# Fitting an antibody to a Fic family protein

An arginine poses two problems for a binder: its charged tip needs polar partners, while its long stem needs something to lie against. The site considered here, on a Fic family protein from Gammaproteobacteria, mixes arginines with a proline and small hydroxyl-bearing side chains, so an antibody must accommodate charge, shape and hydrogen bonding together.

Target sequence: MLKAKFWRRIDQTQLTKKQAKVLNRMLDGDFEQGINSSQYQKVAEVSRPTATRHLAHLVELGCLKSTGAGGRSTRYILNYI

Starting antibody Fv: VH: QVQLKESGPGLVAPSQSLSITCTVSGFSLTGYEVHWVRQPPGKGLEWLGIIYQDDEKSYDSALMSRLSISKDNSKSQVFLKMNSLQSTDTAMYYCASKYYLLSYYTVYWGQGTLVTVSA VL: DVLMTQTPLSLPVSLGDQASISCRSSQIPPYEDDIDFFEWYLQKPGQSPKLLIYKVSNRASGVPDRFSGSGSGTDFTLKISGVEAEDLGVYYCFQQFSDSGTFGGGTQLEIK

This is the structural model for those sequences.
């Protein structure tokens, strides 16, 4: 529903296939409470260090935002506009 | 620009706990992972553990029952705690961070802090 | 438990010689991208370690092109063509996996 709006804003050529896969899972309703690096790793089938690198990049590109600034555990949710 | 500096107790008695603070400047901890590494005098480097930017952690398997890593993003500090110290825990303790963004890759190391475990 | 077996432990050379240092991992990488986290470090006396090579073969900023890294799977090599006095110190390989990180035992590069 908002998925098409999301992809009109985001330049997919800046994403790896694995990053796009995870974003589409989230856009389809998975991880509504946010995703962490362990969950990213399982979906994308990459090492933990790669998962953390991918998530940081997605935040920089405006695809995701971190939750709990000042919280104990960081999770990442979709950035709608 | 980027600097890490370890601050520790220096001398610690056996069976006590070690606490070391890594203070970071020049970057935000929310964007980086931080490793802890030690080096006993005259010996090689030993990896202790990591805290990722999302607070996920991993520890050396032989030491994990005695180690704890945490951070405070608002103070730009990463903490290492080690329990049940023995003389074999005498070492220079380092924090190191890895930077991966924007096609730039580097590793920043602190200067280290010596911890001596002695009666 | 992962072991990184580094050889030789001591490597005496004459200035201008080629040096070769080997590192072998006891663990087959579980992910294709694990090799992106294989590195070489140099520690000079009294200093913190410095990154030389990342992702198996990429030289870090400021590292001369006489340093080259290679390898795949579990076997990795650092070569130094034309050793200079500033290259002396202890070399370490390092591999990070998802739940671990391991340094090799170190190789002391020294003048004959």
């Amino acid at each position: 529903m908002l998925k098409a709006k999301f992809w009109r804003r985001i330049d997919q050529t800046q994403l790896t296939k694995k990053q796009a896969k995870v974003l589409n899972r989230m856009l389809d309703g998975d991880f509504e409470q946010g995703i962490n690096s362990s969950q990213y790793q399982k979906v994308a089938e990459v090492s933990r260090p790669t998962a953390t690198r991918h998530l940081a990049h997605l935040v920089e590109l405006g695809c995701l935002k971190s939750t709990g600034a000042g919280g104990r555990s960081t999770r990442y949710i979709l950035n709608y506009i | 620009q980027v600097q890490l500096k370890e601050s520790g107790p220096g001398l610690v008695a056996p069976s006590q706990s070690l606490s070391i603070t890594c203070t970071v400047s020049g970057f935000s901890l929310t964007g980086y992972e931080v490793h802890w590494v030690r080096q006993p005098p005259g010996k090689g480097l030993e990896w202790l553990g990591i805290i990722y930017q999302d607070d996920e952690k991993s520890y050396d398997s032989a030491l994990m029952s005695r180690l704890s890593i945490s951070k405070d993003n608002s103070k730009s500090q990463v903490f290492l705690k080690m329990n049940s110290l023995q003389s074999t825990d005498t070492a220079m303790y380092y924090c190191a961070s890895k930077y991966y963004l924007l096609s730039y890759y580097t590793v920043y190391w602190g200067q280290g802090t010596l911890v001596t475990v002695s009666a | 438990d992962v072991l990184m077996t580094q050889t030789p432990l001591s490597l005496p050379v004459s200035l201008g010689d080629q040096a070769s240092i080997s590192c072998r991992s006891s663990q087959i990488p579980p992910y294709e991208d694990d090799i992106d986290f294989f590195e070489w470090y140099l520690q000079k006396p009294g200093q913190s370690p410095k990154l030389l090579i990342y992702k198996v073969s990429n030289r870090a900023s400021g590292v001369p092109d006489r340093f080259s890294g290679s390898g795949s799977g579990t076997d990795f090599t650092l070569k130094i063509s034309g050793v200079e006095a500033e290259d002396l110190g202890v070399y370490y390989c390092f591999q990070q996996f998802s739940d671990s990180g391991t340094f090799g035992g170190g190789t002391q590069l020294e003048i004959k």

Every effect described comes from comparing computed assessments of predicted interfaces, so neither structures nor outcomes are measured. Numbering is sequential along each chain, and antibody residues are marked heavy or light. Each mutant is made from, and compared with, the best design so far, called the working design.

## Light CDR1 and the heavy loops

The first mutant combines light Asp33 to Glu with light Phe37 to Ser. The aspartate hydrogen-bonds to target Ser47 and Thr50, and the ring rests against target Pro49, Thr50 and Arg53. Predicted affinity is far lower, and no reliable pose emerges. A longer acid may misplace the bonds, and serine probably cannot replace the ring.

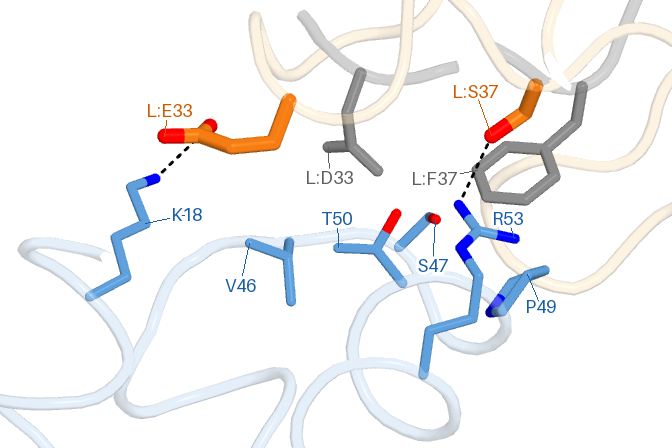
Light Asp33 to Glu and Phe37 to Ser, with old side chains gray, new ones orange, and target residues including Ser47, Pro49 and Thr50 blue. Here and below, any dashes link polar atoms that lie close in one sampled model; only those that persist from model to model count as bonds in the text.

Heavy Leu102 to Phe and heavy Tyr105 to Val alter residues that only graze target Glu60 and Arg53, respectively. This is a much poorer predicted binder, with an uncertain placement. Such faint contacts do not explain the loss.

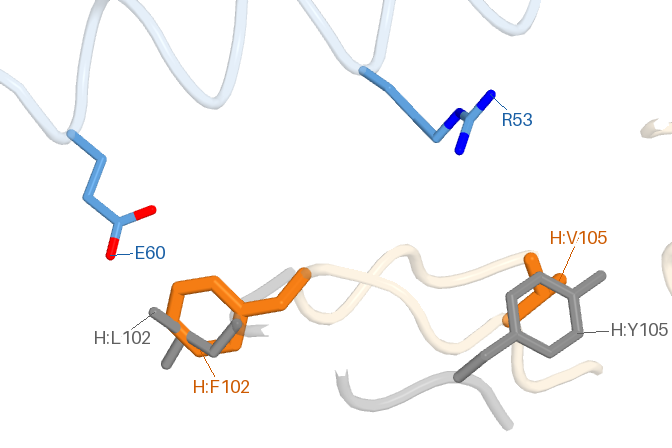
Heavy Leu102 to Phe and Tyr105 to Val, with target Arg53 and Glu60.

Heavy Gln53 to Val changes a residue lying against target Thr52, while heavy Tyr100 to Phe trims a ring on target Arg53. Predicted affinity is higher, and both edits enter the working design. Phenylalanine keeps the arginine contact, suggesting that the hydroxyl is dispensable, and valine merely brushes target Thr74 and Tyr76. The source of the gain is unclear.

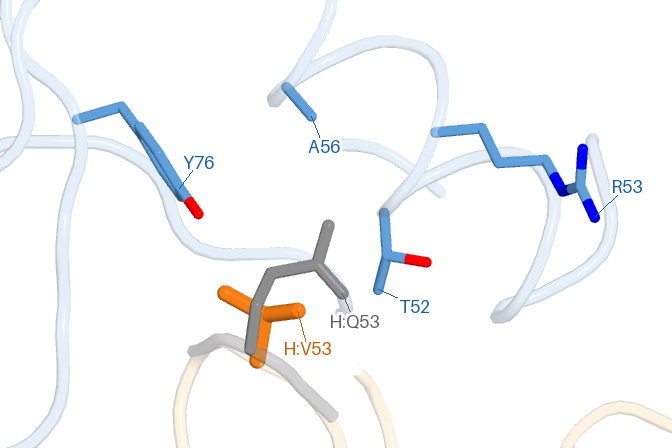
Heavy Gln53 to Val, with target Thr52, Arg53, Ala56 and Tyr76.

Next come heavy Glu33 to Asp and heavy Glu56 to Arg. The former glutamate skims target Thr52, and the latter hydrogen-bonds to target Asn36. The mutant is a far poorer predicted binder and cannot be placed confidently. Shortening one acid and reversing another's charge may suit this arginine-rich surface badly.

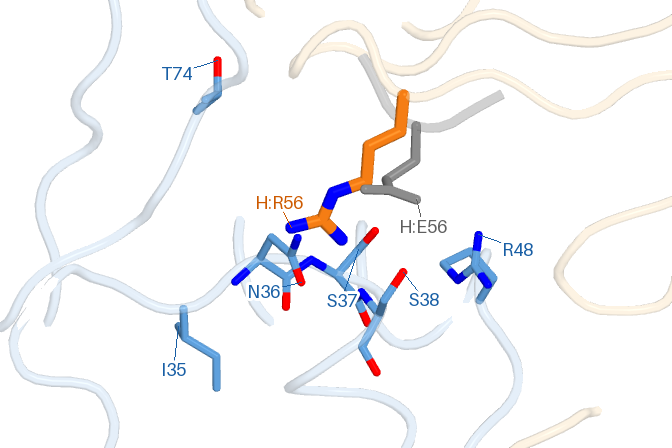
Heavy Glu56 to Arg, laid onto the earlier pose, with target Asn36, Ser37 and Arg48.

## Around target Arg48 and Pro49

Heavy Tyr52 to Phe alters a ring covering target Arg48, Pro49 and Thr52, and light Asp99 to Asn neutralizes a salt-bridge partner of that arginine. Together they give much lower predicted affinity. The asparagine scarcely reaches the arginine, the ring leaves the proline, and light Asp33 and Ser98 lose some packing. The cost may lie in this combined loosening rather than in either edit alone.

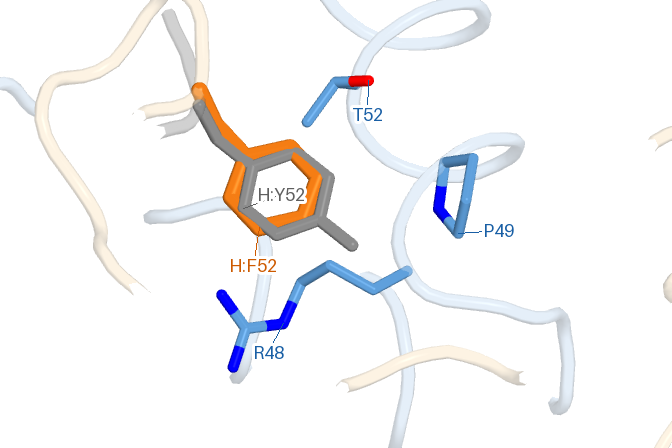
Heavy Tyr52 to Phe, with target Arg48, Pro49 and Thr52.

Heavy Phe100 to Arg replaces the ring on target Arg53. Its companion, light Tyr31 to Phe, affects a residue that hydrogen-bonds to target Gln41 and lies along target Glu45 to Ser47. Predicted affinity is far lower, with no dependable pose. Repulsion between the arginines is a plausible cause.

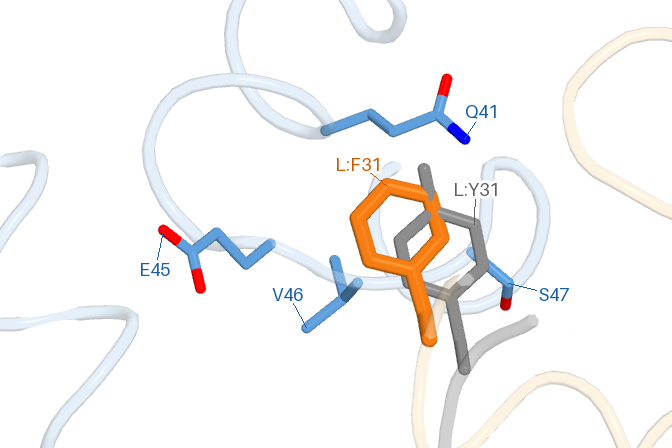
Light Tyr31 to Phe, with target Gln41, Glu45, Val46 and Ser47.

Heavy Tyr52 to Phe is now paired with light Phe37 to Glu. Both original rings touch target Pro49. The result is a much poorer predicted binder whose position is unresolved. As with serine earlier, a polar replacement for light Phe37 may sacrifice useful packing.

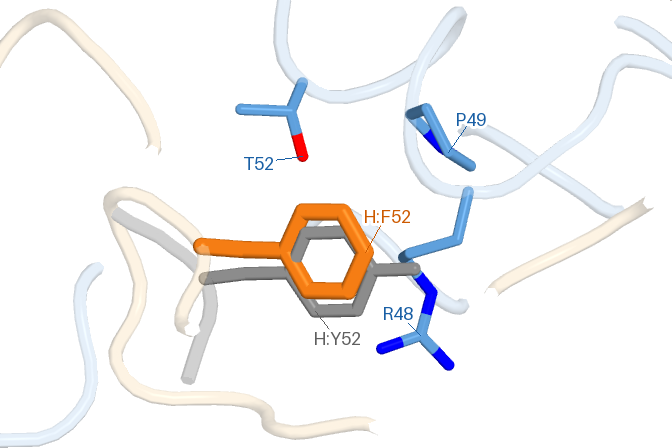
Heavy Tyr52 to Phe, beside target Arg48, Pro49 and Thr52.

Another mutant joins heavy Tyr52 to Phe with heavy Asp54 to Asn. The tyrosine covers target Arg48, Pro49 and Thr52, while the aspartate hydrogen-bonds to target Ser37 and touches target Thr74. This is a better predicted binder, and both edits are kept.

The ring retains its partners, and heavy Asn54 makes a backbone-to-backbone hydrogen bond with target Gly71. Heavy Glu56 now bonds to target Ser37, and the heavy Lys57 backbone to target Arg48, although light Tyr31 and Ser98 lose their bonds to target Gln41. A resettling of heavy CDR2 probably underlies the gain.

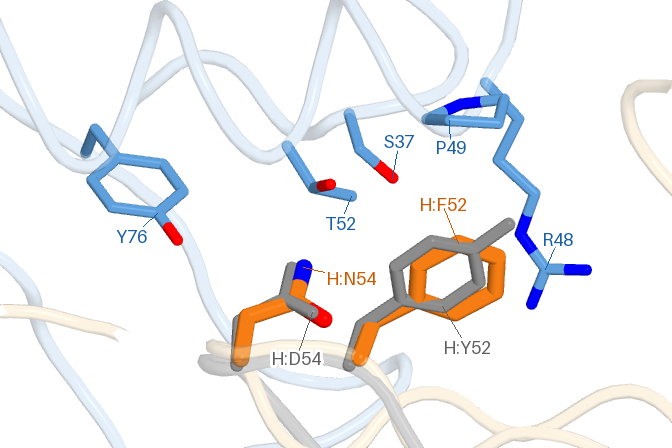
Heavy Asp54 to Asn and Tyr52 to Phe, with the old binder laid onto the new pose beside target Ser37, Arg48 and Pro49.

## The partners of target Arg53 and Arg48

In the working design, heavy Glu33 forms a salt bridge with target Arg53, and heavy Ser58 grazes target Arg48. With heavy Glu33 to Gln and heavy Ser58 to Tyr, predicted affinity is much lower. No trustworthy pose remains, perhaps because of the lost charge, the added bulk, or both.

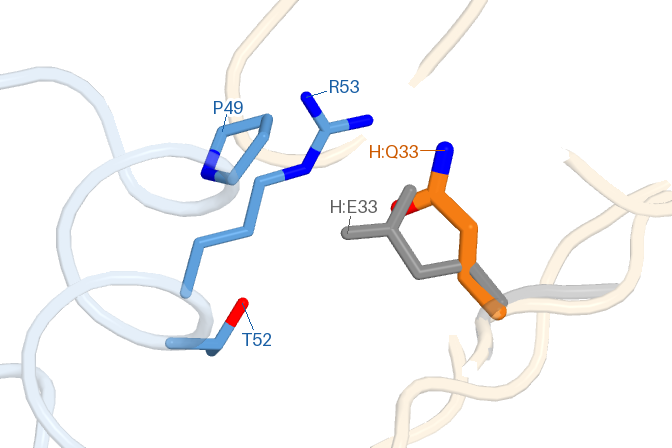
Heavy Glu33 to Gln, laid onto the earlier pose, with target Pro49, Thr52 and Arg53.

Heavy Glu56 to Arg replaces an acid bonded to target Ser37 and Arg48, while light Ser98 to Ala removes a hydroxyl bonded to that arginine's backbone. The pair makes a far poorer predicted binder. The new arginine hydrogen-bonds to target Thr52 but puts positive charge beside target Arg48, and alanine only brushes target Pro49. Repulsion and lost bonds likely outweigh the contacts gained.

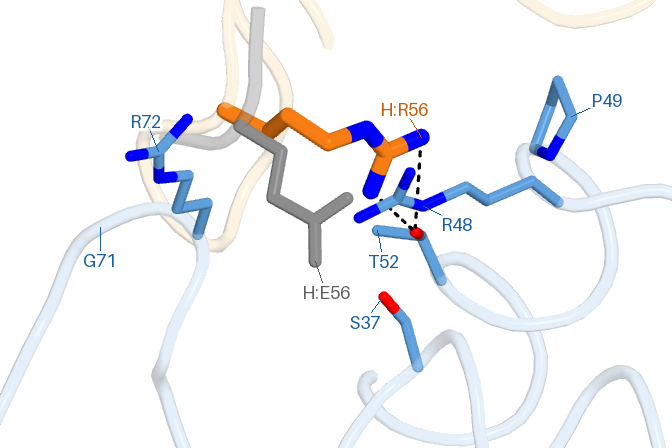
Heavy Glu56 to Arg, with target Ser37, Arg48, Thr52 and Arg72.

Heavy Glu33 to Thr and heavy Phe100 to Met change both the acid and a ring that meet target Arg53. Predicted affinity is far lower, and the docking is uncertain. Threonine cannot supply the charge, and flexible methionine may be a poor substitute for a flat surface.

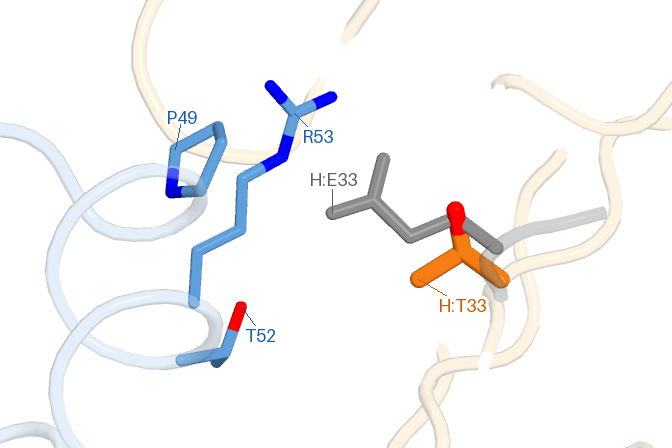
Heavy Glu33 to Thr, laid onto the earlier pose, with target Pro49, Thr52 and Arg53.

Heavy Phe52 to Gly removes the ring over target Arg48, Pro49 and Thr52, and light Asp34 to Tyr enlarges a residue just reaching target Ser47. A much poorer predicted binder results. Neither new residue holds a consistent contact, and heavy Lys57 and light Ser98 lose their bonds to target Arg48, despite new bonds elsewhere. The ring may help seat its neighbors.

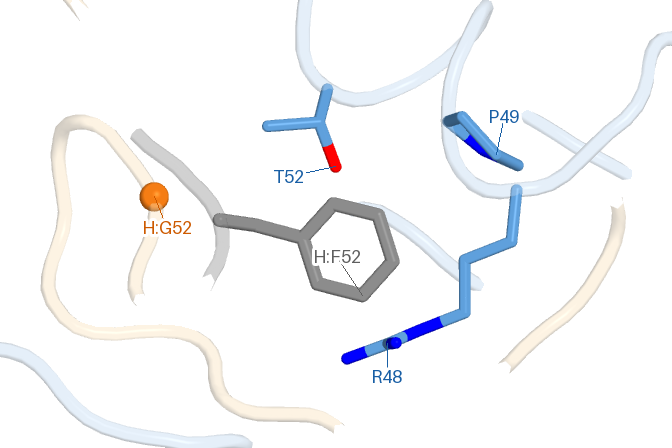
Heavy Phe52 to Gly, with target Arg48, Pro49 and Thr52.

Heavy Glu33 to Trp replaces the acid paired with target Arg53, alongside light Gln96 to Ile at a contact with target Pro49. Predicted affinity is much lower. Both replacements only skim those partners, and light Ser98 loses its bond to the target backbone. Hydrophobic bulk apparently does not make up for the polar groups.

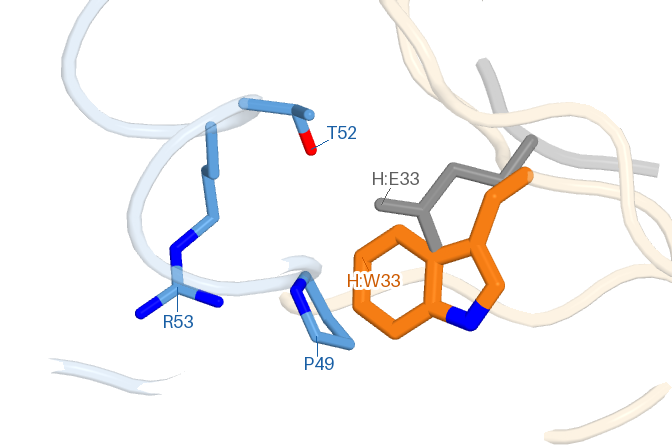
Heavy Glu33 to Trp, with target Pro49, Thr52 and Arg53.

Heavy Glu33 to Gln neutralizes the same acid, while heavy Phe52 to Trp enlarges the ring over target Arg48, Pro49 and Thr52. This mutant is a far poorer predicted binder. Glutamine only grazes target Pro49 and Thr52, tryptophan loses the threonine contact, and light Phe37 parts from target Arg53. The missing salt bridge is a likely contributor, though no mutant isolates it.

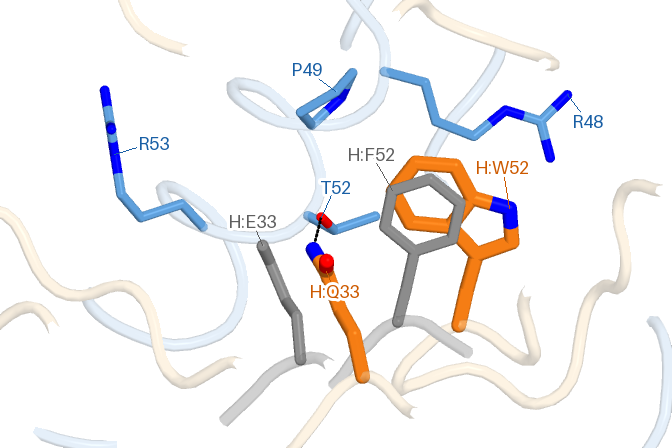
Heavy Phe52 to Trp and Glu33 to Gln, with target Arg48, Pro49, Thr52 and Arg53.

## Light CDR1 and CDR3

Light Glu32 to Ser changes a residue with no lasting target contact, and light Gln96 to Arg changes one resting on target Pro49. Predicted affinity is far lower, with no convincing pose. A long cation may fit badly so near the target's arginines.

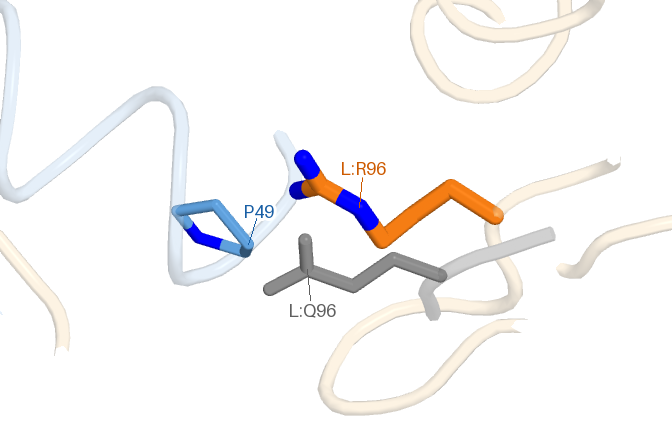
Light Gln96 to Arg, with target Pro49.

Light Ile35 to Lys, at a position without a regular target partner, accompanies light Asp99 to Asn, at the salt bridge with target Arg48. The mutant is a better predicted binder and becomes the working design. Lysine makes no stable contact, while asparagine now hydrogen-bonds to the arginine it scarcely reached in the earlier mutant. With heavy Glu56 pairing with that charge, a neutral partner may suffice, but the credit cannot be divided between the edits.

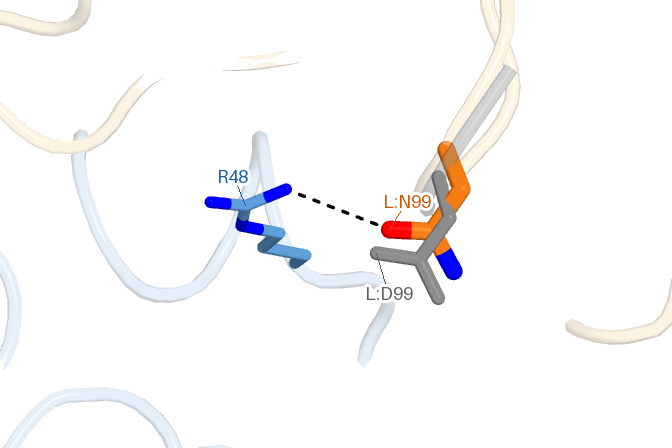
Light Asp99 to Asn, with target Arg48.

Light Asp33 to Ser shortens a hydrogen-bond partner of target Ser47 and Thr50, and light Ser98 to Asn lengthens one of the target Arg48 backbone. Predicted affinity is essentially unchanged, so neither edit is kept. Serine loses the aspartate's bonds, while asparagine keeps the backbone bond and adds one to target Gln41. This and new bonds from heavy Ser58 and light Asp34 may offset the loss.

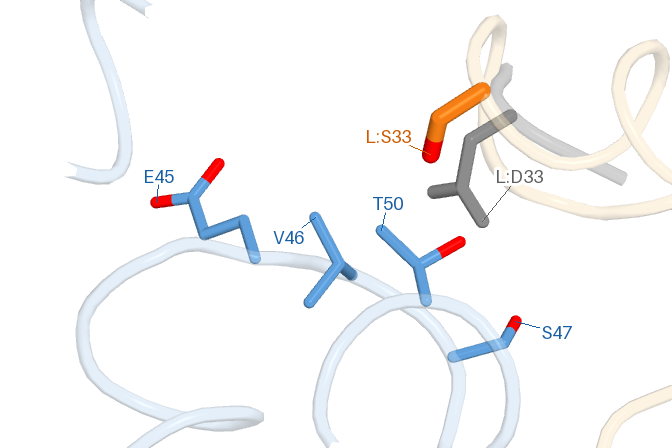
Light Asp33 to Ser, with target Val46, Ser47 and Thr50.

## The whole interface

The best design overall carries heavy Tyr52 to Phe, Gln53 to Val, Asp54 to Asn and Tyr100 to Phe, plus light Ile35 to Lys and Asp99 to Asn. It is a far better predicted binder than the start, with a confidently modelled interface.

Final sequence: VH: QVQLKESGPGLVAPSQSLSITCTVSGFSLTGYEVHWVRQPPGKGLEWLGIIFVNDEKSYDSALMSRLSISKDNSKSQVFLKMNSLQSTDTAMYYCASKYFLLSYYTVYWGQGTLVTVSA VL: DVLMTQTPLSLPVSLGDQASISCRSSQIPPYEDDKDFFEWYLQKPGQSPKLLIYKVSNRASGVPDRFSGSGSGTDFTLKISGVEAEDLGVYYCFQQFSNSGTFGGGTQLEIK

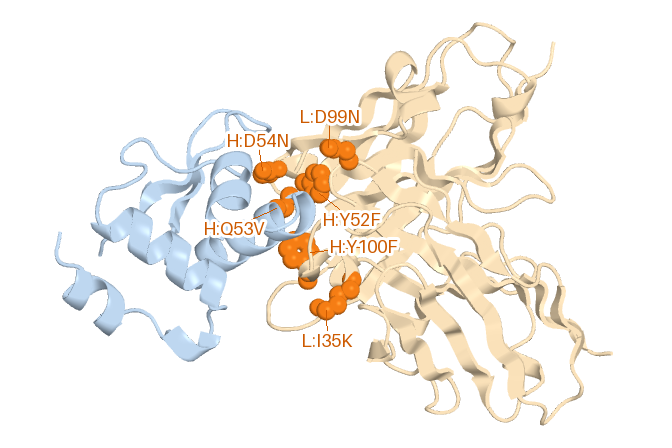
The final complex, with the target pale blue, the binder pale orange, and side chains that differ from the start as orange spheres.

The predictions favor giving each central arginine both an acid and a ring: heavy Glu33 and Phe100 for target Arg53, and heavy Glu56 and Phe52 for target Arg48. Around target Pro49, they favor aromatic light Phe37 and neutral light Gln96, with light Tyr31 lying along the preceding target loop. Hydrogen bonds complete the interface, from compact polar side chains at light 33, 98 and 99 and from the backbone at heavy 54 and 57.

The predictions disfavor replacing either of those heavy glutamates, stripping the ring from heavy 52 or light 37, and placing arginine at heavy 56, heavy 100 or light 96. These preferences are inferred from paired edits, and context matters: heavy Tyr52 to Phe and light Asp99 to Asn each appear in both better and poorer predicted binders. Such conservative edits seem to be favored when the surrounding contacts keep target Arg48 and Pro49 engaged.